Side-chain substitutions in a minibinder against a glycolipid transfer protein domain

The target is a glycolipid transfer protein domain-containing protein from Diacronema lutheri, with the sequence: MTGFDVNVCAAKWKELKVGEHGDIAVEEFLDACDSIISILDAMGSGLGMVKSDMTGNVGHIRRNAAKFGPGVTLQAMVKKDIEDKVEGKDGSTALSLLWLKRALHFLDQLIVHLLKNAGMEVADAGRAAYADTLTHHHNFAVRQIFKVAITAVPYRKDFMAKIAGSEEQAMPALAGISPSFSNAVLAIHFFLLAAAVEK

Its site is a largely helical surface, approached by a 75-residue minibinder of two helices joined by a loop. The starting sequence is: EEEELEELEEELKENEKDLKKIEKYYEELLKRKDSPDDDGGMTEGELKLIDYLKEVIEVMKKMIEKQKKKIEEKQ

Backbone model:
Amino acid sequence: MTGFDVNVCAAKWKELKVGEHGDIAVEEFLDACDSIISILDAMGSGLGMVKSDMTGNVGHIRRNAAKFGPGVTLQAMVKKDIEDKVEGKDGSTALSLLWLKRALHFLDQLIVHLLKNAGMEVADAGRAAYADTLTHHHNFAVRQIFKVAITAVPYRKDFMAKIAGSEEQAMPALAGISPSFSNAVLAIHFFLLAAAVEK
Amino acid sequence: EEEELEELEEELKENEKDLKKIEKYYEELLKRKDSPDDDGGMTEGELKLIDYLKEVIEVMKKMIEKQKKKIEEKQ
């Protein structure tokens, strides 16, 4: 039994509104993040470093959002950081969102690999996703931590059973998450590129 | 058989190289932690990294020991 609820996760990401200009409400975004970060509970201890990093960045953004009114967007908070010239400081919304988006991109690609490649084991999907996303932002030491840690993830069958009871139930459920999740990650990525936070 | 032994030996060499590199980096971080003028210079992330590297080093050492024993059995 895991803390991950695939139906709640699908609902949170499907209901997350990405405005015509890419605006995303912080409270809804952070709730959606919590819903998908818990998927790492089904990975055992193998991706604990990734989970720890993501939860820390969510915490920073949530704490910073308390200084704004309800309904504040990620974009407004990042623009404020840039105006205040703190976008590169540890704990800022801009830097925290950058690293959170990079980790969300990793999860997005992990899910995509499992959906597209029947029989691909979680460790192999994780390695492929890491190579395309996080590896570019990690030094040798962190890459070795990942290389070792990924060997501790469960077999695909056990993972699928943990998230939805069986492969047959898990695959449509993950497919229900992926389009909305991928779209949100992409929207945030383009915003961060335009703001010169992502390079 | 012979291809399997060659693959095991090459993997062992690569893992030993990686372990030495990781151990050097880990020792550098410990040095910075123990520096008299550096107590306020390490972030919480850097301190967590020390813990992760310690665990990784232990895992790599066990893996290398197991690989050495397996290679010796095939000789």

All structures and outcomes here are computed, and none is confirmed by experiment. Initially, D18, K21, I22 and Y25 on the binder's first helix lie against the target's F140, A141 and Q144, while Y52, L53, V56 and V59 on the second cover the target's M49, I145 and V148. Substitutions are always in the binder, and each variant is built on the best design so far and compared with it.

The first variant tries V59I, and predicted binding holds about steady. Valine and isoleucine both rest on target V148, so the extra carbon finds no new partner. The starting design is retained.

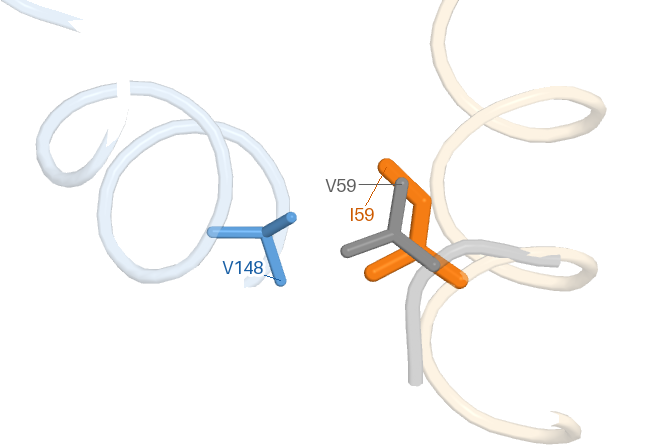
V59I beside target V148, with the old side chain in gray, the new one in orange and the target's residue in blue. Here and below, any dashes link polar atoms that lie close in one sampled model; the description keeps to bonds found in a majority of the models.

With D18G, I22V and Y25F in place, the target is predicted to be engaged less well. These first-helix positions had covered target F140, A141 and Q144, and the binder now has no reliable placement. Smaller side chains and a helix-weakening glycine may contribute, but their effects cannot be separated. None is kept.

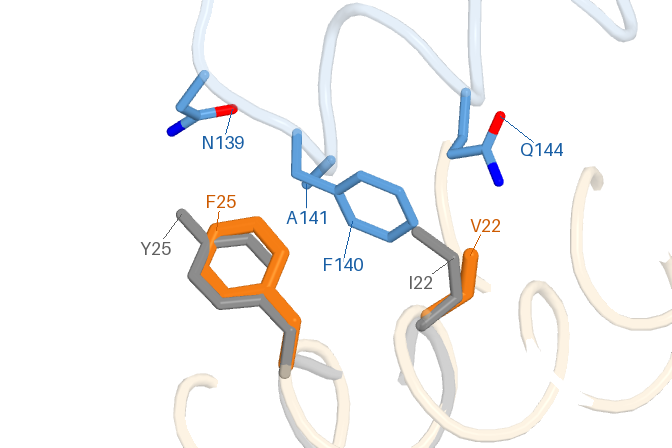
I22V and Y25F, overlaid on the earlier design's pose, near target F140, A141 and Q144.

Carrying E44D, G45F and Y52F, the binder is predicted to bind better. In the second helix, F45 reaches target M49 and D53, where glycine made no lasting contact. F52 keeps target M49 and I145 and adds G48 and S52, while D44 only grazes target H60 and D90. Binder I22 loses target A141. Fuller burial of the target's methionine plausibly helps, though no substitution is tested alone. All three are carried forward.

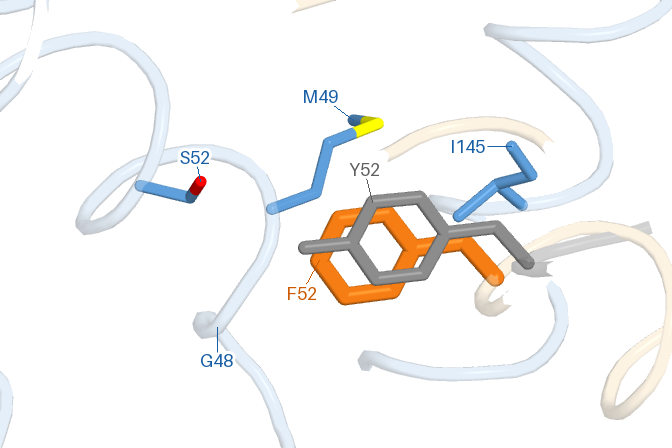
Y52F among target G48, M49, S52 and I145.

The combination E16K, K21F and D38P is computed to be strongly unfavorable and is dropped. Only K21 had touched the target, at F140; E16 in the first helix and D38 in the loop had no stable partner. The variant's position is too uncertain for contacts to explain the loss.

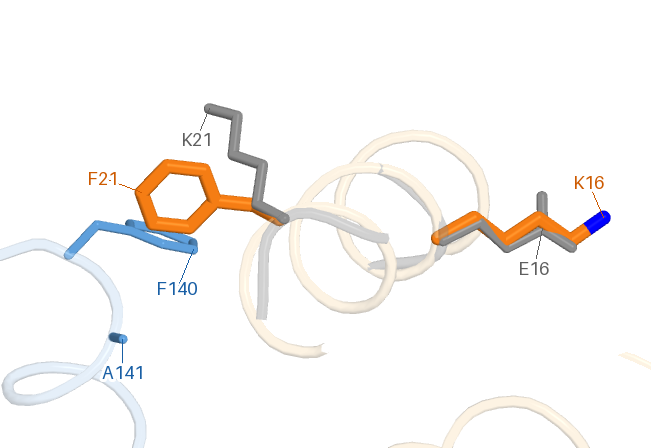
K21F and E16K, overlaid on the earlier design's pose, with target F140 and A141.

Modelling suggests that I22L leaves affinity higher than before. Leucine keeps target F140 and Q144 and recovers A141. It branches farther from the backbone than isoleucine, which probably suits both this patch and the binder's helix. The gain belongs to this single substitution, which is kept.

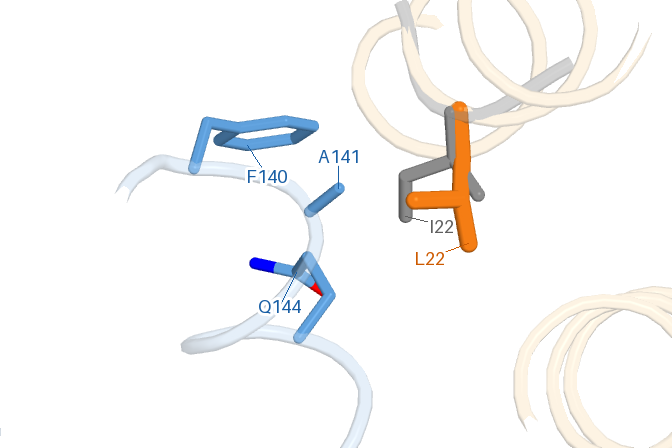
I22L against target F140, A141 and Q144.

The next variant tries Y26R, G40D and M60L, and predicted binding drops sharply. M60 in the second helix had rested on target V148, whereas Y26 and the loop's G40 made no consistent contact. No dependable complex emerges. Disturbance of the binder's own fold is one possible cause, and the set is discarded.

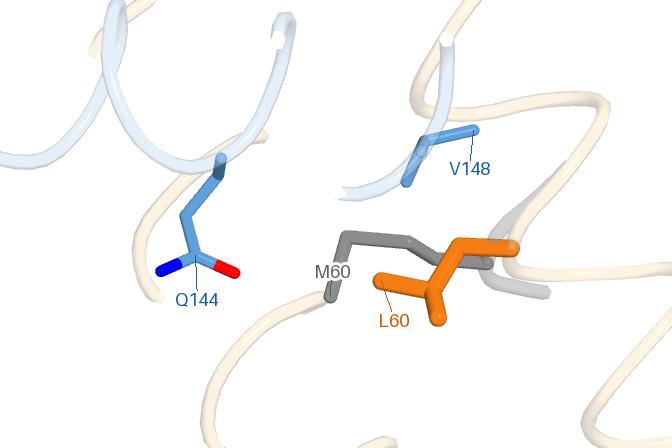
M60L near target Q144 and V148.

With D18K, K21F and D34K in the first helix, modelled engagement is far worse than for the best design so far. F21 spreads from target F140 onto A141 and Q144, but binder L22 loses all three. K18 gives up target F140 and merely brushes Q144 and V148, and position 34 stays out of contact. Binder Y25 and L49 gain target I145, yet the rearrangement apparently costs more than it returns, and the variant is set aside.

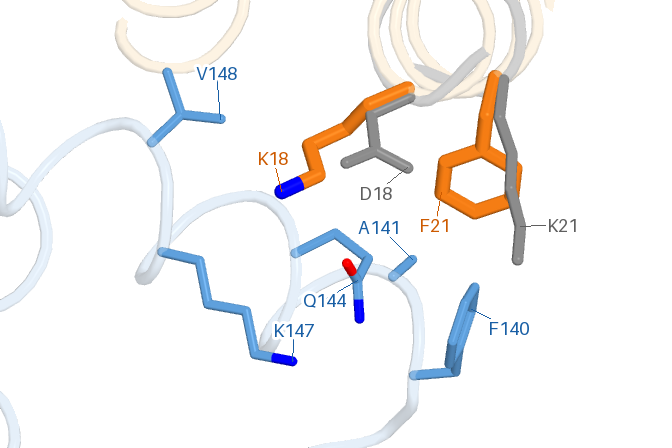
K21F and D18K, with the old binder overlaid on the new pose, near target F140, A141, Q144, K147 and V148.

Carrying L22V, L53W and V56P, the binder is expected to bind far worse. All three positions held the target: L22 at F140, A141 and Q144, L53 at I145, and V56 at I145 and V148. The variant finds no clear binding position and is rejected. Proline may break the second helix, tryptophan may crowd the interface, and valine may fall short.

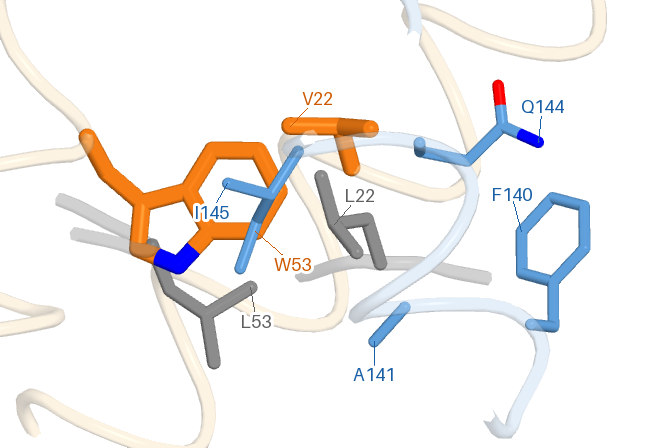
L22V and L53W with target F140, A141, Q144 and I145.

Together, E3Q, K48L and V59I are computed to be favorable. In the second helix, K48 had only skimmed target S52 and G56, whereas L48 settles against S52. Q3 remains off the interface, and I59 stays on target V148. Since V59I alone changed little, the compact, uncharged leucine is the likeliest contributor, although it is not isolated. All three are adopted.

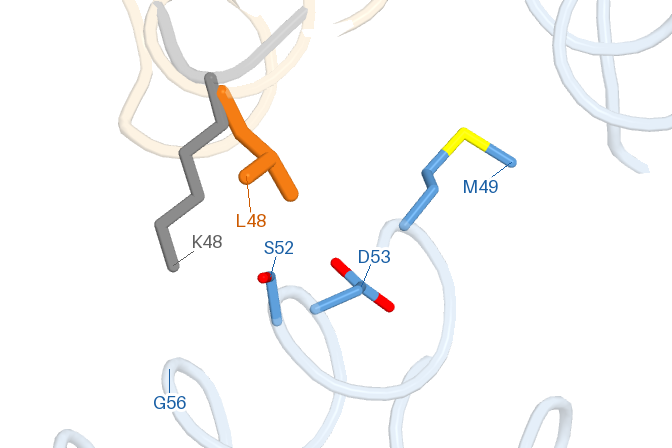
K48L near target M49, S52, D53 and G56.

Modelling suggests that K21R, L48A and M60A leave affinity much lower. The original residues met target F140, S52 and V148 respectively, and the variant cannot be placed with confidence. The two alanines probably remove useful nonpolar surface from the second helix. The best design so far stands.

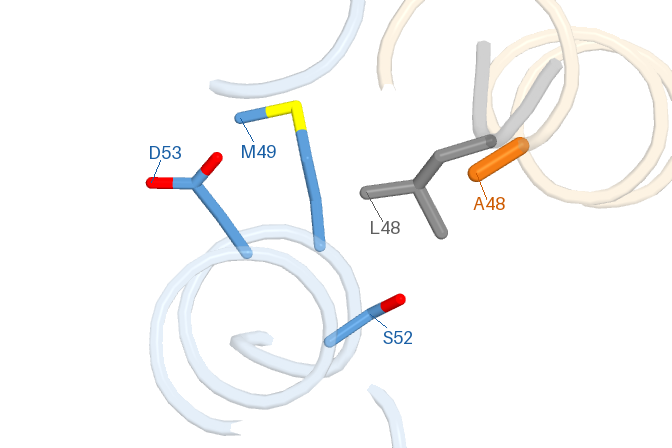
L48A near target M49, S52 and D53.

Another variant tries D18L, T43A and L49R, and predicted binding falls steeply. D18 had lain against target F140, the loop's T43 against target D90, and L49 against target V142. The new contacts are uncertain, but placing a charged arginine against a hydrophobic patch is a plausible penalty. None is retained.

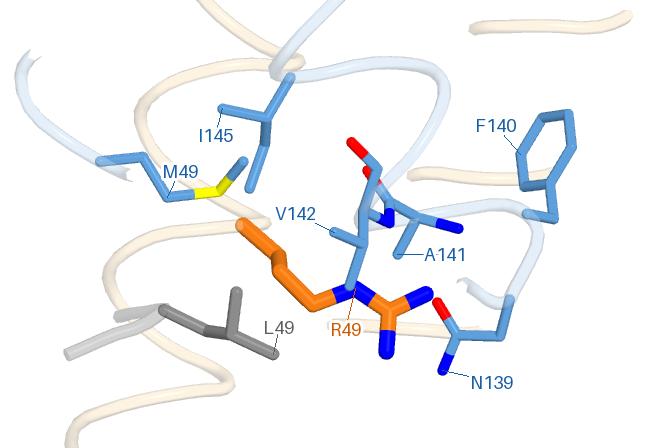
L49R, overlaid on the earlier design's pose, near target M49, F140, V142 and I145.

With L22A, L48F and L53E in place, the target is predicted to be engaged far less well. The three leucines had covered target A141 and Q144, S52, and I145 respectively, and no trustworthy arrangement replaces those contacts. Glutamate beside the nonpolar I145 is suspect, as are the size changes at the other positions. This set is also dropped.

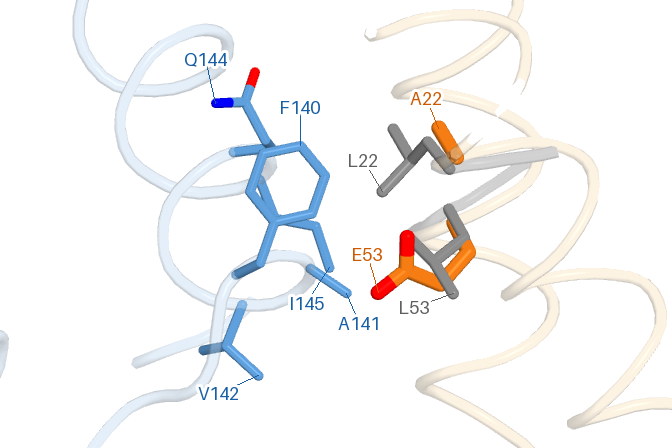
L22A and L53E, overlaid on the earlier design's pose, near target A141, Q144 and I145.

Carrying K21F, F52Y and M60L, the binder is predicted to bind better than the best design so far. F21 extends from target F140 to A141 and Q144, and L60 stays on target V148. Y52 hydrogen-bonds to the target backbone at S45, G46 and G48, keeps G48, M49 and I145 against its ring, and exchanges S52 for A149. Elsewhere, binder D18 trades target F140 for a hydrogen bond to Q144, and binder L49 gains target M49 and I145, while binder L22 and T43 lose target A141 and D90 respectively.

All three substitutions are kept. K21F and M60L appeared earlier in much poorer variants, and Y52 reverses part of an earlier improvement, so their value seems to depend on the accompanying residues.

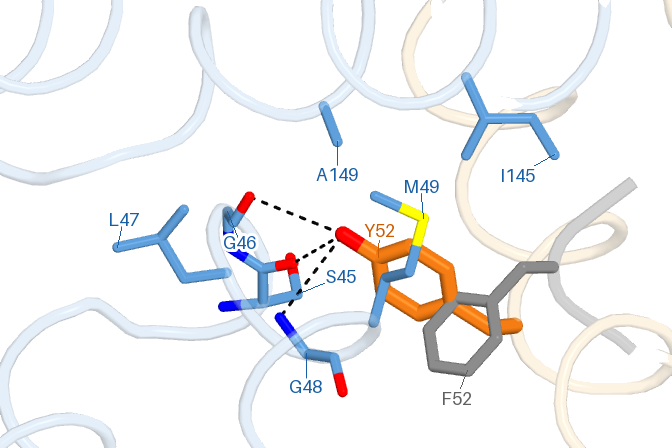
F52Y among target S45, G46, G48, M49, I145 and A149.

The combination D18K, M42L and K70R has little computed effect and is not adopted. D18 had formed a hydrogen bond with target Q144 and a salt bridge with K147, whereas K18 leans on target V148. Positions 42 and 70 remain out of contact. Either those polar bonds add little, or the other changes offset their loss.

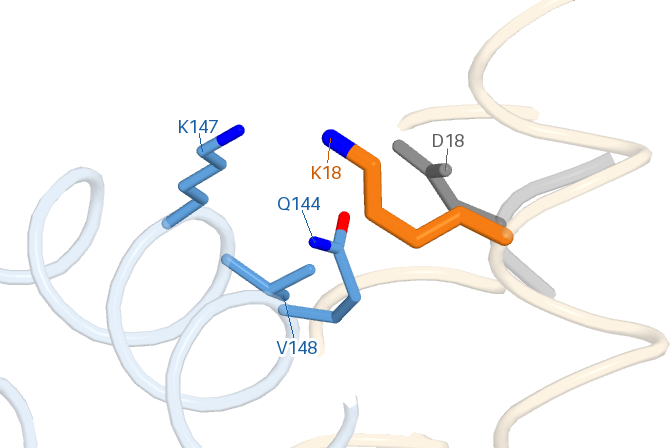
D18K near target Q144, K147 and V148.

Modelling suggests that K13V, K61R and E65K leave affinity about where it was. None of these helical positions holds a contact with the target before or after, which fits the result. They are not carried forward.

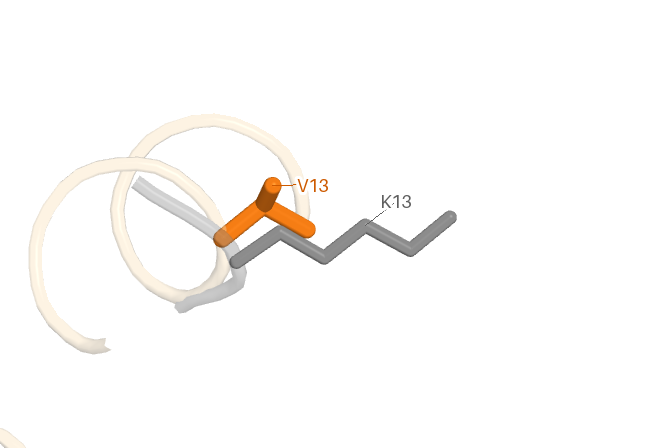
K13V, with no target residue close enough to be drawn.

The best design overall carries E3Q, K21F, I22L, E44D, G45F, K48L, V59I and M60L, with tyrosine restored at position 52. Its interface is modelled confidently, and it is predicted to bind far better than the start. Its sequence is: EEQELEELEEELKENEKDLKFLEKYYEELLKRKDSPDDDGGMTDFELLLIDYLKEVIEILKKMIEKQKKKIEEKQ

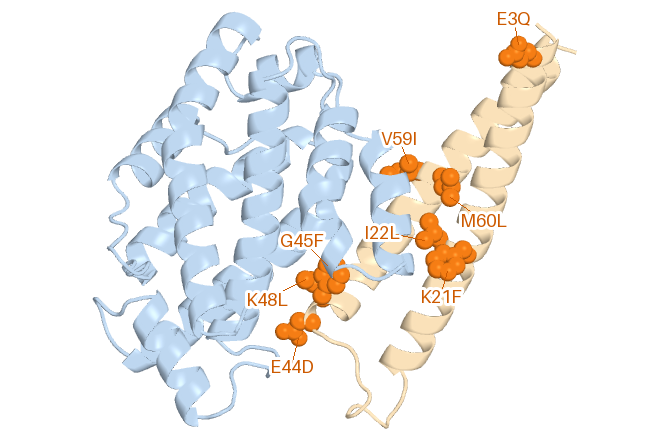
The whole final complex, with the target in pale blue, the binder in pale orange and the side chains that differ from the start as orange spheres.

The predictions favor a mostly hydrophobic face spanning both binder helices. On the first, F21, L22 and Y25 cover target F140, A141 and Q144, and leucine over isoleucine at position 22 is the only gain shown in isolation. On the second, aromatic F45 and leucines at 48, 49 and 53 cover target M49, S52, V142 and I145, while V56, L60 and M63 continue the strip to target V148 and T151. Position 52 suits an aromatic ring, with tyrosine also able to bond to the target backbone. Polar binder residues line the rim: E14 and D18 pair with target K147, D44 with target H60, and E55 with target S45, although D18 appears replaceable and D44 lies near the like charge of target D90.

Judging from combined substitutions only, the predictions disfavor charges at binder positions 49 and 53, smaller side chains at 22, 48 and 60, and the introduction of glycine or proline into the contacting helices.